# Designing a minibinder for an Oxalobacteraceae response regulator domain

The chemical problem at this site is to cover a greasy surface while satisfying the charges around it. Our target, a response regulatory domain-containing protein from Oxalobacteraceae, offers nonpolar side chains on helices and strands, bordered by both acidic and basic groups.

The target sequence is: MPTILIAEDNLDAMESLTEVLRTEGYAVLAAQDGQVAIEIAKVFKPDVVLTDIDMPNLDGLSLCFQIKANADLANIPVVLLSGRLPIYQPEGVFDVIQKPMLIEEVLSSVRAAVRHSKTSRMESEICTS

We start from this 63-residue minibinder: PRPYSEEELEEKFEELLERLYALGVKRRRERGVKNFSEEELRRIQRETLDFLRKFFFEDFLGR

This is the structural model for those sequences.
Amino acid sequence: MPTILIAEDNLDAMESLTEVLRTEGYAVLAAQDGQVAIEIAKVFKPDVVLTDIDMPNLDGLSLCFQIKANADLANIPVVLLSGRLPIYQPEGVFDVIQKPMLIEEVLSSVRAAVRHSKTSRMESEICTS
Amino acid sequence: PRPYSEEELEEKFEELLERLYALGVKRRRERGVKNFSEEELRRIQRETLDFLRKFFFEDFLGR
């Protein structure tokens, strides 16, 4: 069962995302800020991180950077939820979903990220190419 | 792999609680906050634990 870590400081948004992902058969871990999110990721090593950019204590871009900087977590795809325009896709970010987001966009991105995570883990080597 | 035994899951929850408590202490020290009580910190810890137990125990142990 793939595990998705949601980092979202808005409780209503968090509950909505959680229900959507659980209905699709994912296990869900939730954090209300990026510092809590990184600690959860270190312990549970989720298959995907889905994070809002604007969060207290550690924003979603900084969270992505810390995940990619940690050798044990660097292969975890990070999907950003952005309310900012325009946004480029930063290095190390798997996908960016523009708010207001459609359920279908979230599910499509998470599904692709889960497939990427499974492929990376099946390759047993840590290799630059 | 992905499935955890009940014992493994409890160990992960204990590790996480320790990390979140340490984070809470660090935040208070960095802010110099005197009005944040240990009771408030334990309440935040418990709320986080209850949230995680709702998602992980129900998905892995309650089924």

Every structure here, and every gain, loss or tie, is a computational estimate rather than a measurement. Each step modifies the baseline, our best design up to that point.

Step 1. We begin with F to L at position 13, R to Y at 19 and F to H at 55. The binder's F13 rests on target F44, R19 forms a salt bridge with target E39, and F55 lies against target T18 and R22. Applied to this binder, the trio is predicted to be highly detrimental to binding. No reliable complex emerges. Losing an ion pair along with nonpolar surface may be responsible, but we cannot separate the effects.

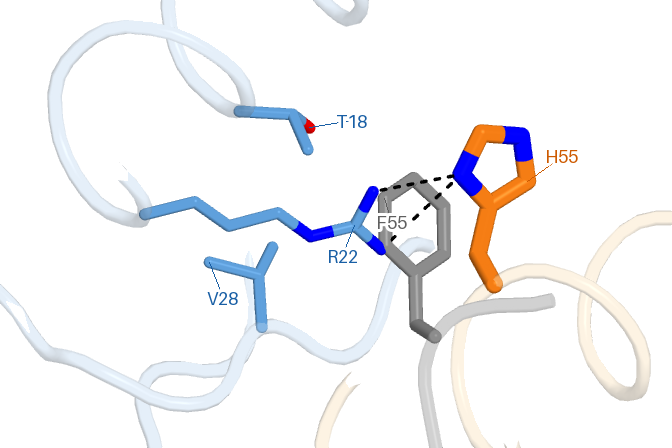
F to H at position 55 beside target T18, R22 and V28, with the old side chain gray, the new one orange and target residues blue. Each close-up shows one of several predicted models, with close polar atoms joined by dashes; the text goes by what most predictions agree on, which may be fewer bonds.

Step 2. Next come E to I at position 15, R to L at 19, R to F at 27 and F to V at 56. The binder's E15 touches target V43, its arginines pair with target E39 and D33, and F56 covers target L29 and F44. It would seem that these substitutions leave predicted affinity far lower. The binder has no convincing placement, perhaps because hydrocarbon cannot replace two salt bridges.

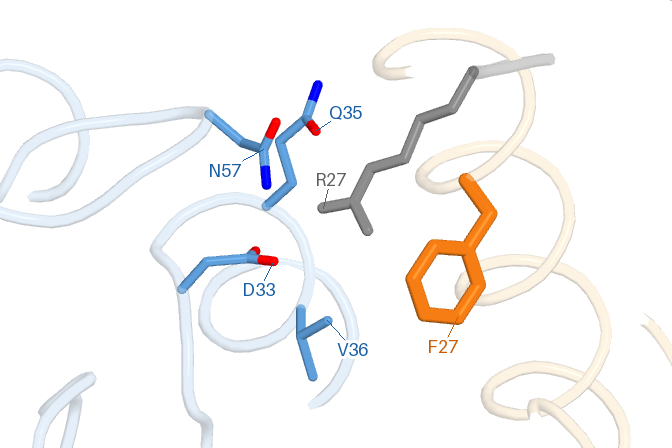
R to F at position 27, overlaid on the earlier pose, with target D33, Q35, V36 and N57.

Step 3. Now we try L to W at position 16, R to W at 19 and K to W at 54. In the first helix, L16 sits against target E39, I40 and V43, and R19 pairs with E39; in the third, K54 grazes target R22. With these tryptophans, predicted affinity falls sharply. The binding geometry becomes uncertain. Two bulky rings on one helix face may crowd the target, and the E39 partner is again missing.

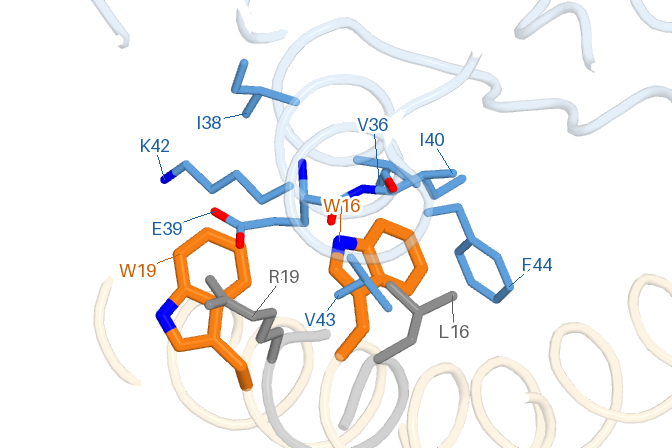
L to W at position 16 and R to W at 19, overlaid on the earlier pose, near target E39, I40, V43 and F44.

Step 4. We pair I to Q at position 44 with L to V at 52. The binder's I44, in the second helix, has no lasting target contact, while the loop residue L52 touches target L29 and I40. The pair renders the binder more potent at binding in the prediction, and becomes the baseline. Q44 stays off the interface and V52 keeps only I40. Binder T48, F51 and F56 gain target V36, Q32 and A27 respectively, while F60 loses A27. The binder may settle differently, though either substitution could be the cause.

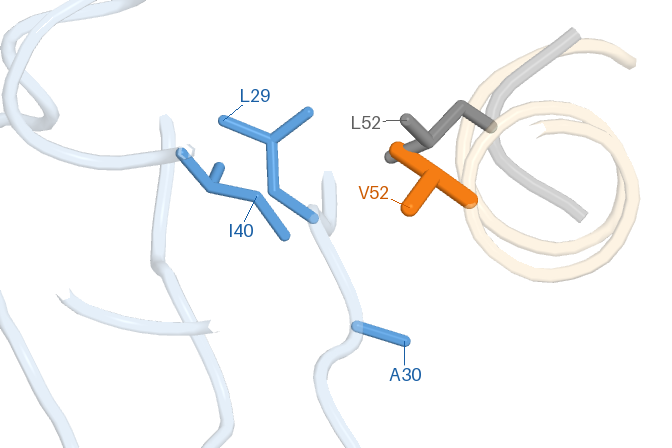
L to V at position 52, with target L29, A30 and I40.

Step 5. Consider T to S at position 48, where the threonine leans on target V36. As a variant of the baseline, this is a weaker predicted binder. Serine loses V36, and binder F56 loses target A27. Only a methyl group has gone, which suggests that it supplies useful nonpolar contact with the valine.

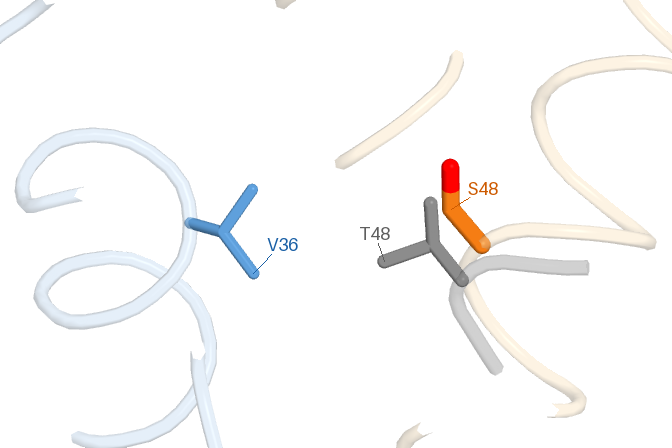
T to S at position 48, with target V36.

Step 6. At the binder's N terminus we make P to D at position 1, where proline brushes target M1. This substitution is predicted to be roughly neutral for binding, so the baseline stands. Aspartate makes the same glancing contact, probably too marginal for its charge to matter.

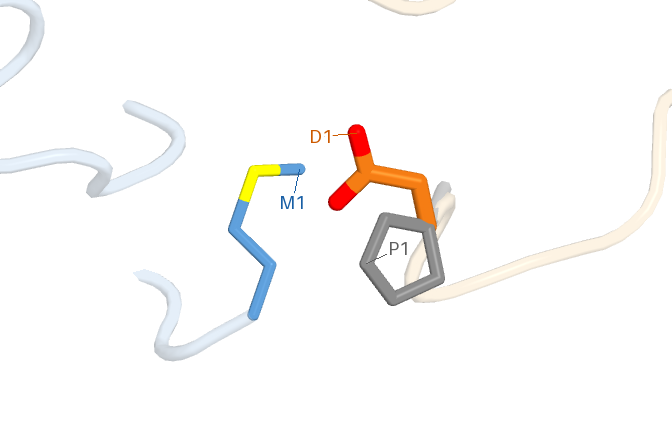
P to D at position 1, with target M1.

Step 7. We combine P to E at position 3, K to A at 12 and F to L at 51. P3 skims target M1; K12 hydrogen-bonds to the backbone of target V43 and touches V43 and F44; F51 spans target L11, M14, A30 and Q32. The combination would seem to leave computed affinity lower. E3 makes no persistent contact, A12 keeps only F44, and L51 only Q32. The missing hydrogen bond and the reduced coverage are both plausible causes.

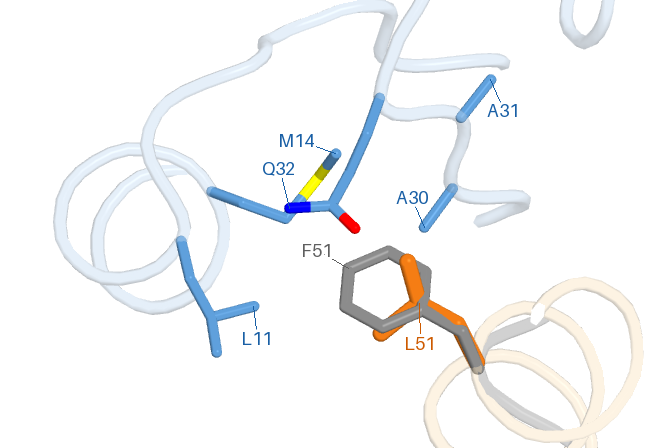
F to L at position 51, with target L11, M14, A30, A31 and Q32.

Step 8. Take Q to A at position 45, a second-helix residue that does not engage the target. With this substitution, predicted affinity rises, and we carry it forward. Alanine does not engage the target either, so contacts offer no explanation. Its preference for helices might steady the binder's fold.

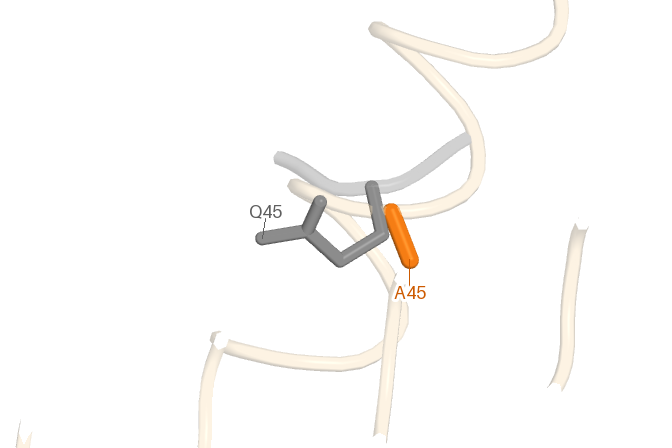
Q to A at position 45, with no target residue near enough to draw.

Step 9. Here we make R to P at position 2, F to D at 55, F to E at 57 and F to V at 60. R2 grazes target M1, and F57 target R22. F55 by now covers target L11, M14, E15, T18 and A30, with a backbone hydrogen bond to R22, while F60 meets target T18, E19 and R22. The set renders the binder more potent at binding, as modelled, and all four stay. Binder D55 and D59 now form salt bridges with target R22, and F56 gains target V28 and F44. P2 and E57 are off the interface, V60 is at its fringe, and binder P3 and Y4 lose contacts. Charge pairing around the arginine may outweigh the lost aromatic coverage, but no substitution is isolated.

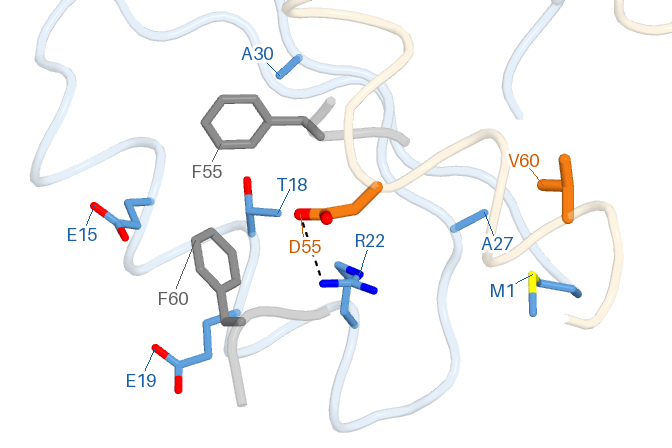
F to D at position 55 and F to V at 60, near target M1, T18, R22 and A27.

Step 10. Along the first helix we make L to K at position 9, E to R at 15, L to D at 20 and R to K at 31. The first three touch target F44, V43 and V36 respectively; R31 currently has no regular partner. This variant is expected to be a much weaker binder than the baseline. No trustworthy pose is found. A likely problem is putting charges where leucines met nonpolar surface, especially an aspartate near the acidic target E39.

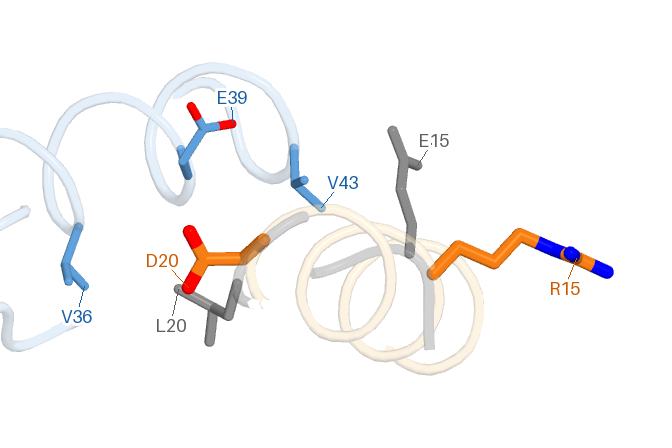
L to D at position 20 and E to R at 15, overlaid on the earlier pose, with target V36, E39 and V43.

Step 11. We turn to Y to L at position 4, L to N at 23, R to T at 31 and V to F at 60. L23 lies on target Q35 and V36, Y4 brushes target F44, V60 brushes target M1 and A27, and R31 is unengaged. Applied together, these are predicted to be strongly detrimental to binding. F60 reaches M1, and L4 and T31 hold nothing. N23 only skims target Q35 and E39, and binder R27 loses target D33 and Q35. The leucine may normally seat this stretch of helix so that the arginine can reach.

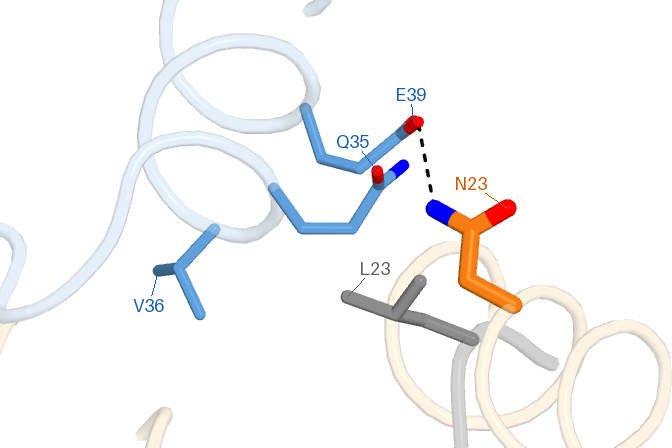
L to N at position 23, with target Q35, V36 and E39.

Step 12. Now comes A to R at position 22, a first-helix site without sustained target contact. This would seem to leave predicted affinity about where it was, and we keep the alanine. The new arginine finds no partner, presumably because it points toward solvent.

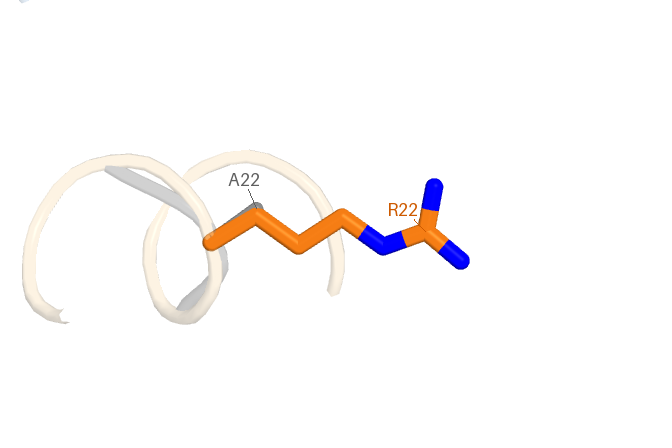
A to R at position 22, with no target residue near enough to draw.

Step 13. In the third helix we make F to L at position 56, whose ring covers target A27, V28, L29 and F44. With leucine, computed affinity falls. Only L29 and F44 remain in contact, although binder P3 and Y4 regain their hold on the target. The broad ring apparently covers this strand in a way the smaller side chain cannot.

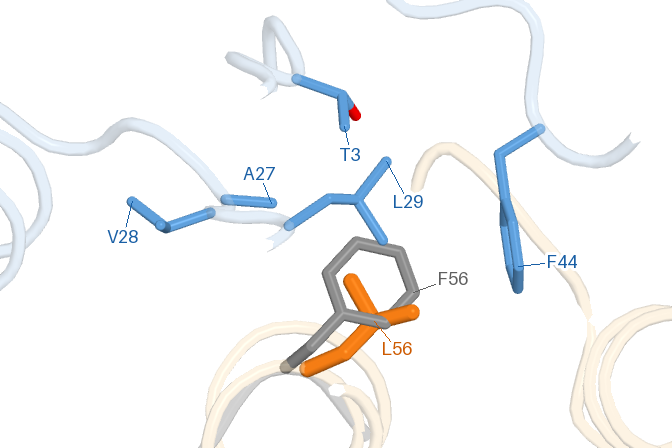
F to L at position 56, with target T3, A27, V28, L29 and F44.

Step 14. We try L to F at position 23 with R to K at 27. L23 touches target Q35 and V36, while R27 pairs with target D33 and hydrogen-bonds to Q35. These substitutions render the binder less potent at binding in the model. F23 keeps only Q35, K27 holds nothing, and binder R19 packs less against target E39. Lysine preserves the charge but may lack arginine's reach and hydrogen-bonding geometry; alternatively, the ring may displace the helix.

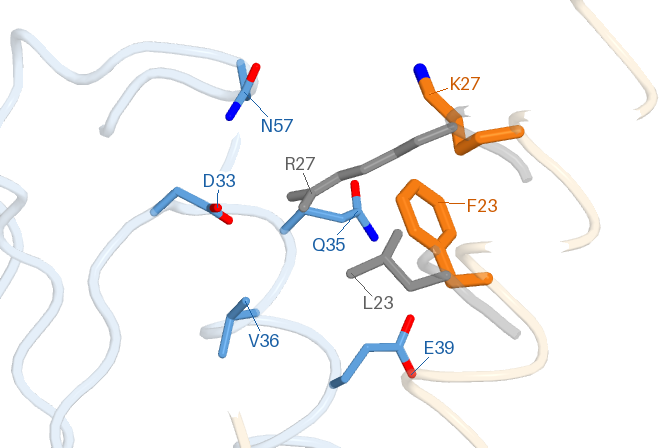
R to K at position 27 and L to F at 23, with target D33, Q35, V36, E39 and N57.

Step 15. Next are L to F at position 20 and L to K at 23, two leucines that share target V36, with L23 also touching Q35. The resulting variant is predicted to bind more weakly than the baseline. F20 touches target V36 and E39, and K23 gains a hydrogen bond to Q35 and a salt bridge with E39. Yet position 23 gives up V36, and binder R27 again loses target D33 and Q35. The new polar contacts seem not to repay those losses.

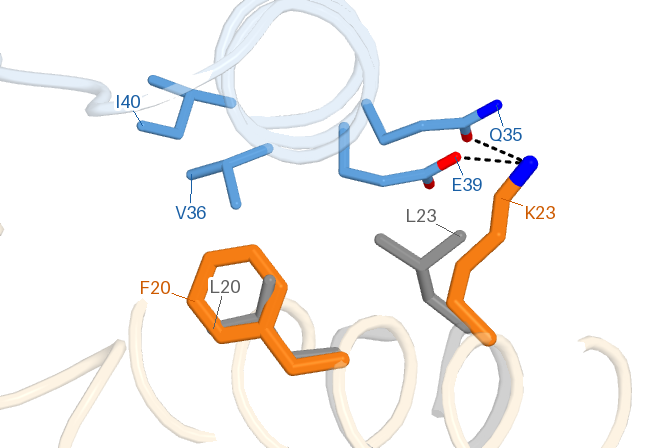
L to K at position 23 and L to F at 20, with target Q35, V36, E39 and I40.

Step 16. We make P to N at position 1, Y to Q at 4 and V to W at 52. P1 is now unengaged, Y4 grazes target F44, and V52 touches only target I40. The set is predicted to be beneficial for binding, and becomes the baseline. W52 covers target L29, A30 and I40 and hydrogen-bonds to the A30 backbone. Binder L16 gains target F44, while F56 loses V28. With N1 merely skimming the target and Q4 detached, the indole, offering both a broad face and an NH donor, is the likeliest contributor, though it is not tested alone.

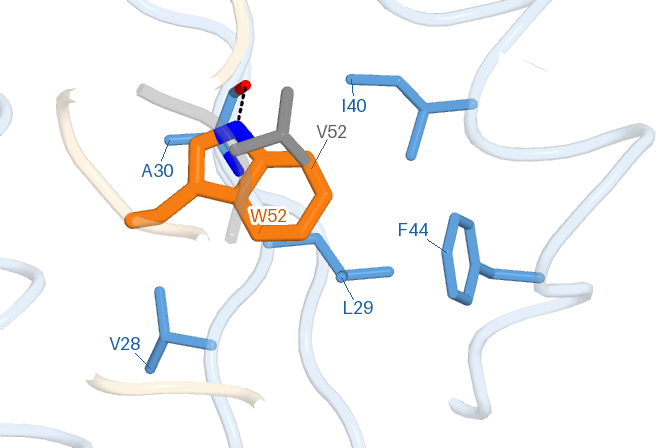
V to W at position 52, the old binder overlaid on the new pose, with target V28, L29, A30, I40 and F44.

Step 17. Consider L to V at position 16, where leucine contacts target E39, I40, V43 and F44. Predicted affinity would seem to remain about where it was, so leucine stays. Valine loses only E39, while binder R19 gains target V43 and F56 gains T3. Keeping the three nonpolar partners appears to be enough.

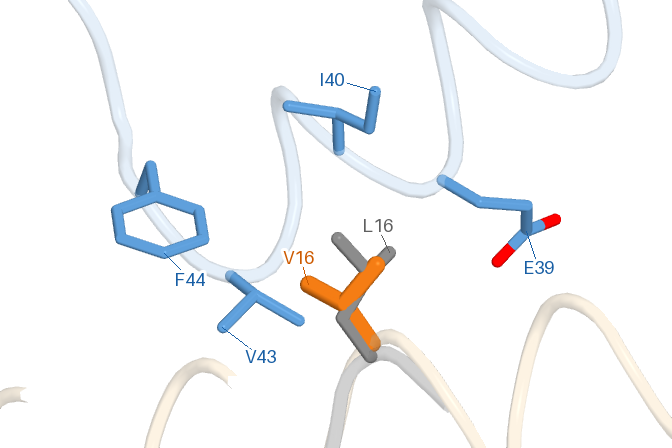
L to V at position 16, with target E39, I40, V43 and F44.

Step 18. We combine L to M at position 20 with D to E at 59. L20 lies against target V36 and E39; D59 touches target M1 and pairs with target R22. With this pair, predicted affinity drops steeply. No dependable complex remains to explain why. Both replacements are longer and more flexible, so either site may need a precise fit.

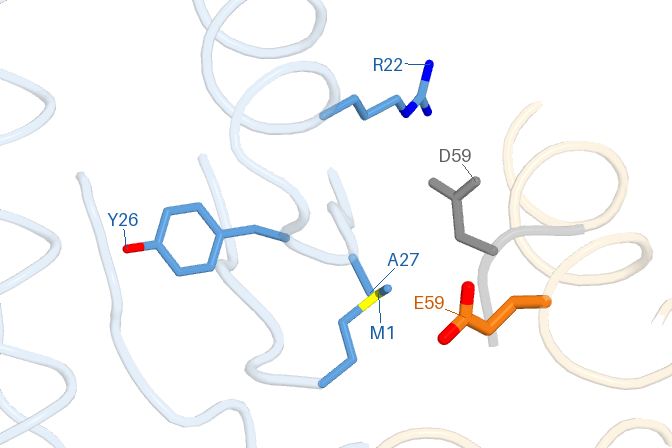
D to E at position 59, with target M1, R22, Y26 and A27.

Step 19. We make E to V at position 15, L to F at 16, D to Q at 55 and D to E at 59. The binder's E15 touches target V43, L16 sits among target E39, I40, V43 and F44, and both aspartates pair with target R22. This set renders the binder far less potent at binding, by prediction. Its placement is unresolved. Crowding at 16 and disturbed charge pairing are both candidates.

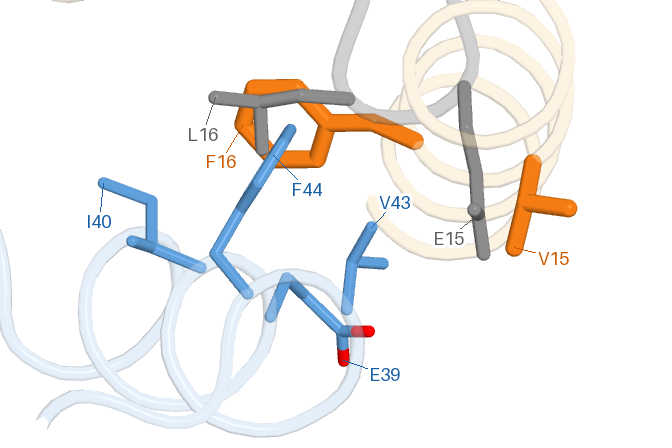
L to F at position 16 and E to V at 15, with target E39, I40, V43 and F44.

The best design is therefore the one from step 16, which also inherits the substitutions of steps 4, 8 and 9, with tryptophan superseding valine at 52. Its interface is modelled with confidence, and it is predicted to bind far better than the starting design.

Its sequence is: NPPQSEEELEEKFEELLERLYALGVKRRRERGVKNFSEEELRRQARETLDFWRKDFEEDVLGR

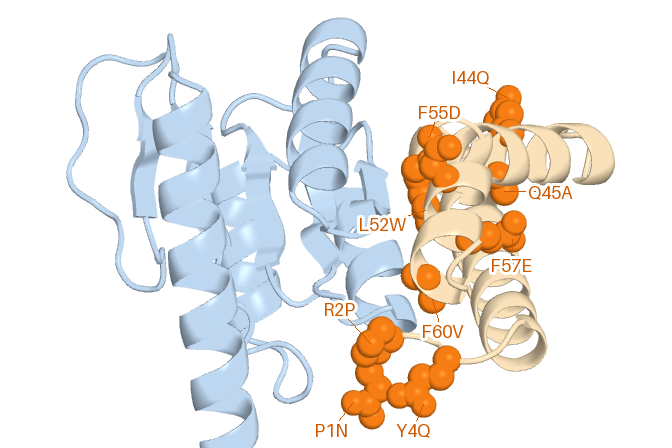
The final complex, with the target pale blue, the binder pale orange and side chains that differ from the start as orange spheres.

So what does this target want? The predictions favor a nonpolar center over target L29, V36, I40, V43 and F44. The binder supplies it with F13, leucine or valine at 16, leucines at 20 and 23, the methyl group of T48, and aromatic rings at 52 and 56, with F51 alongside on target M14. Around that center they favor specific polar partners: binder K12 for the V43 backbone, W52 for the A30 backbone, R19 for E39, R27 for D33 and Q35, and aspartates at 55 and 59 for the target's R22. Away from the interface, they favor alanine at 45.

They argue against trimming positions 48 and 56. More tentatively, since these substitutions come only in groups, they disfavor large rings at 16, charges in place of the contacting leucines, and replacing R19, L23, R27 or D59, even with similar chemistry where that is tried.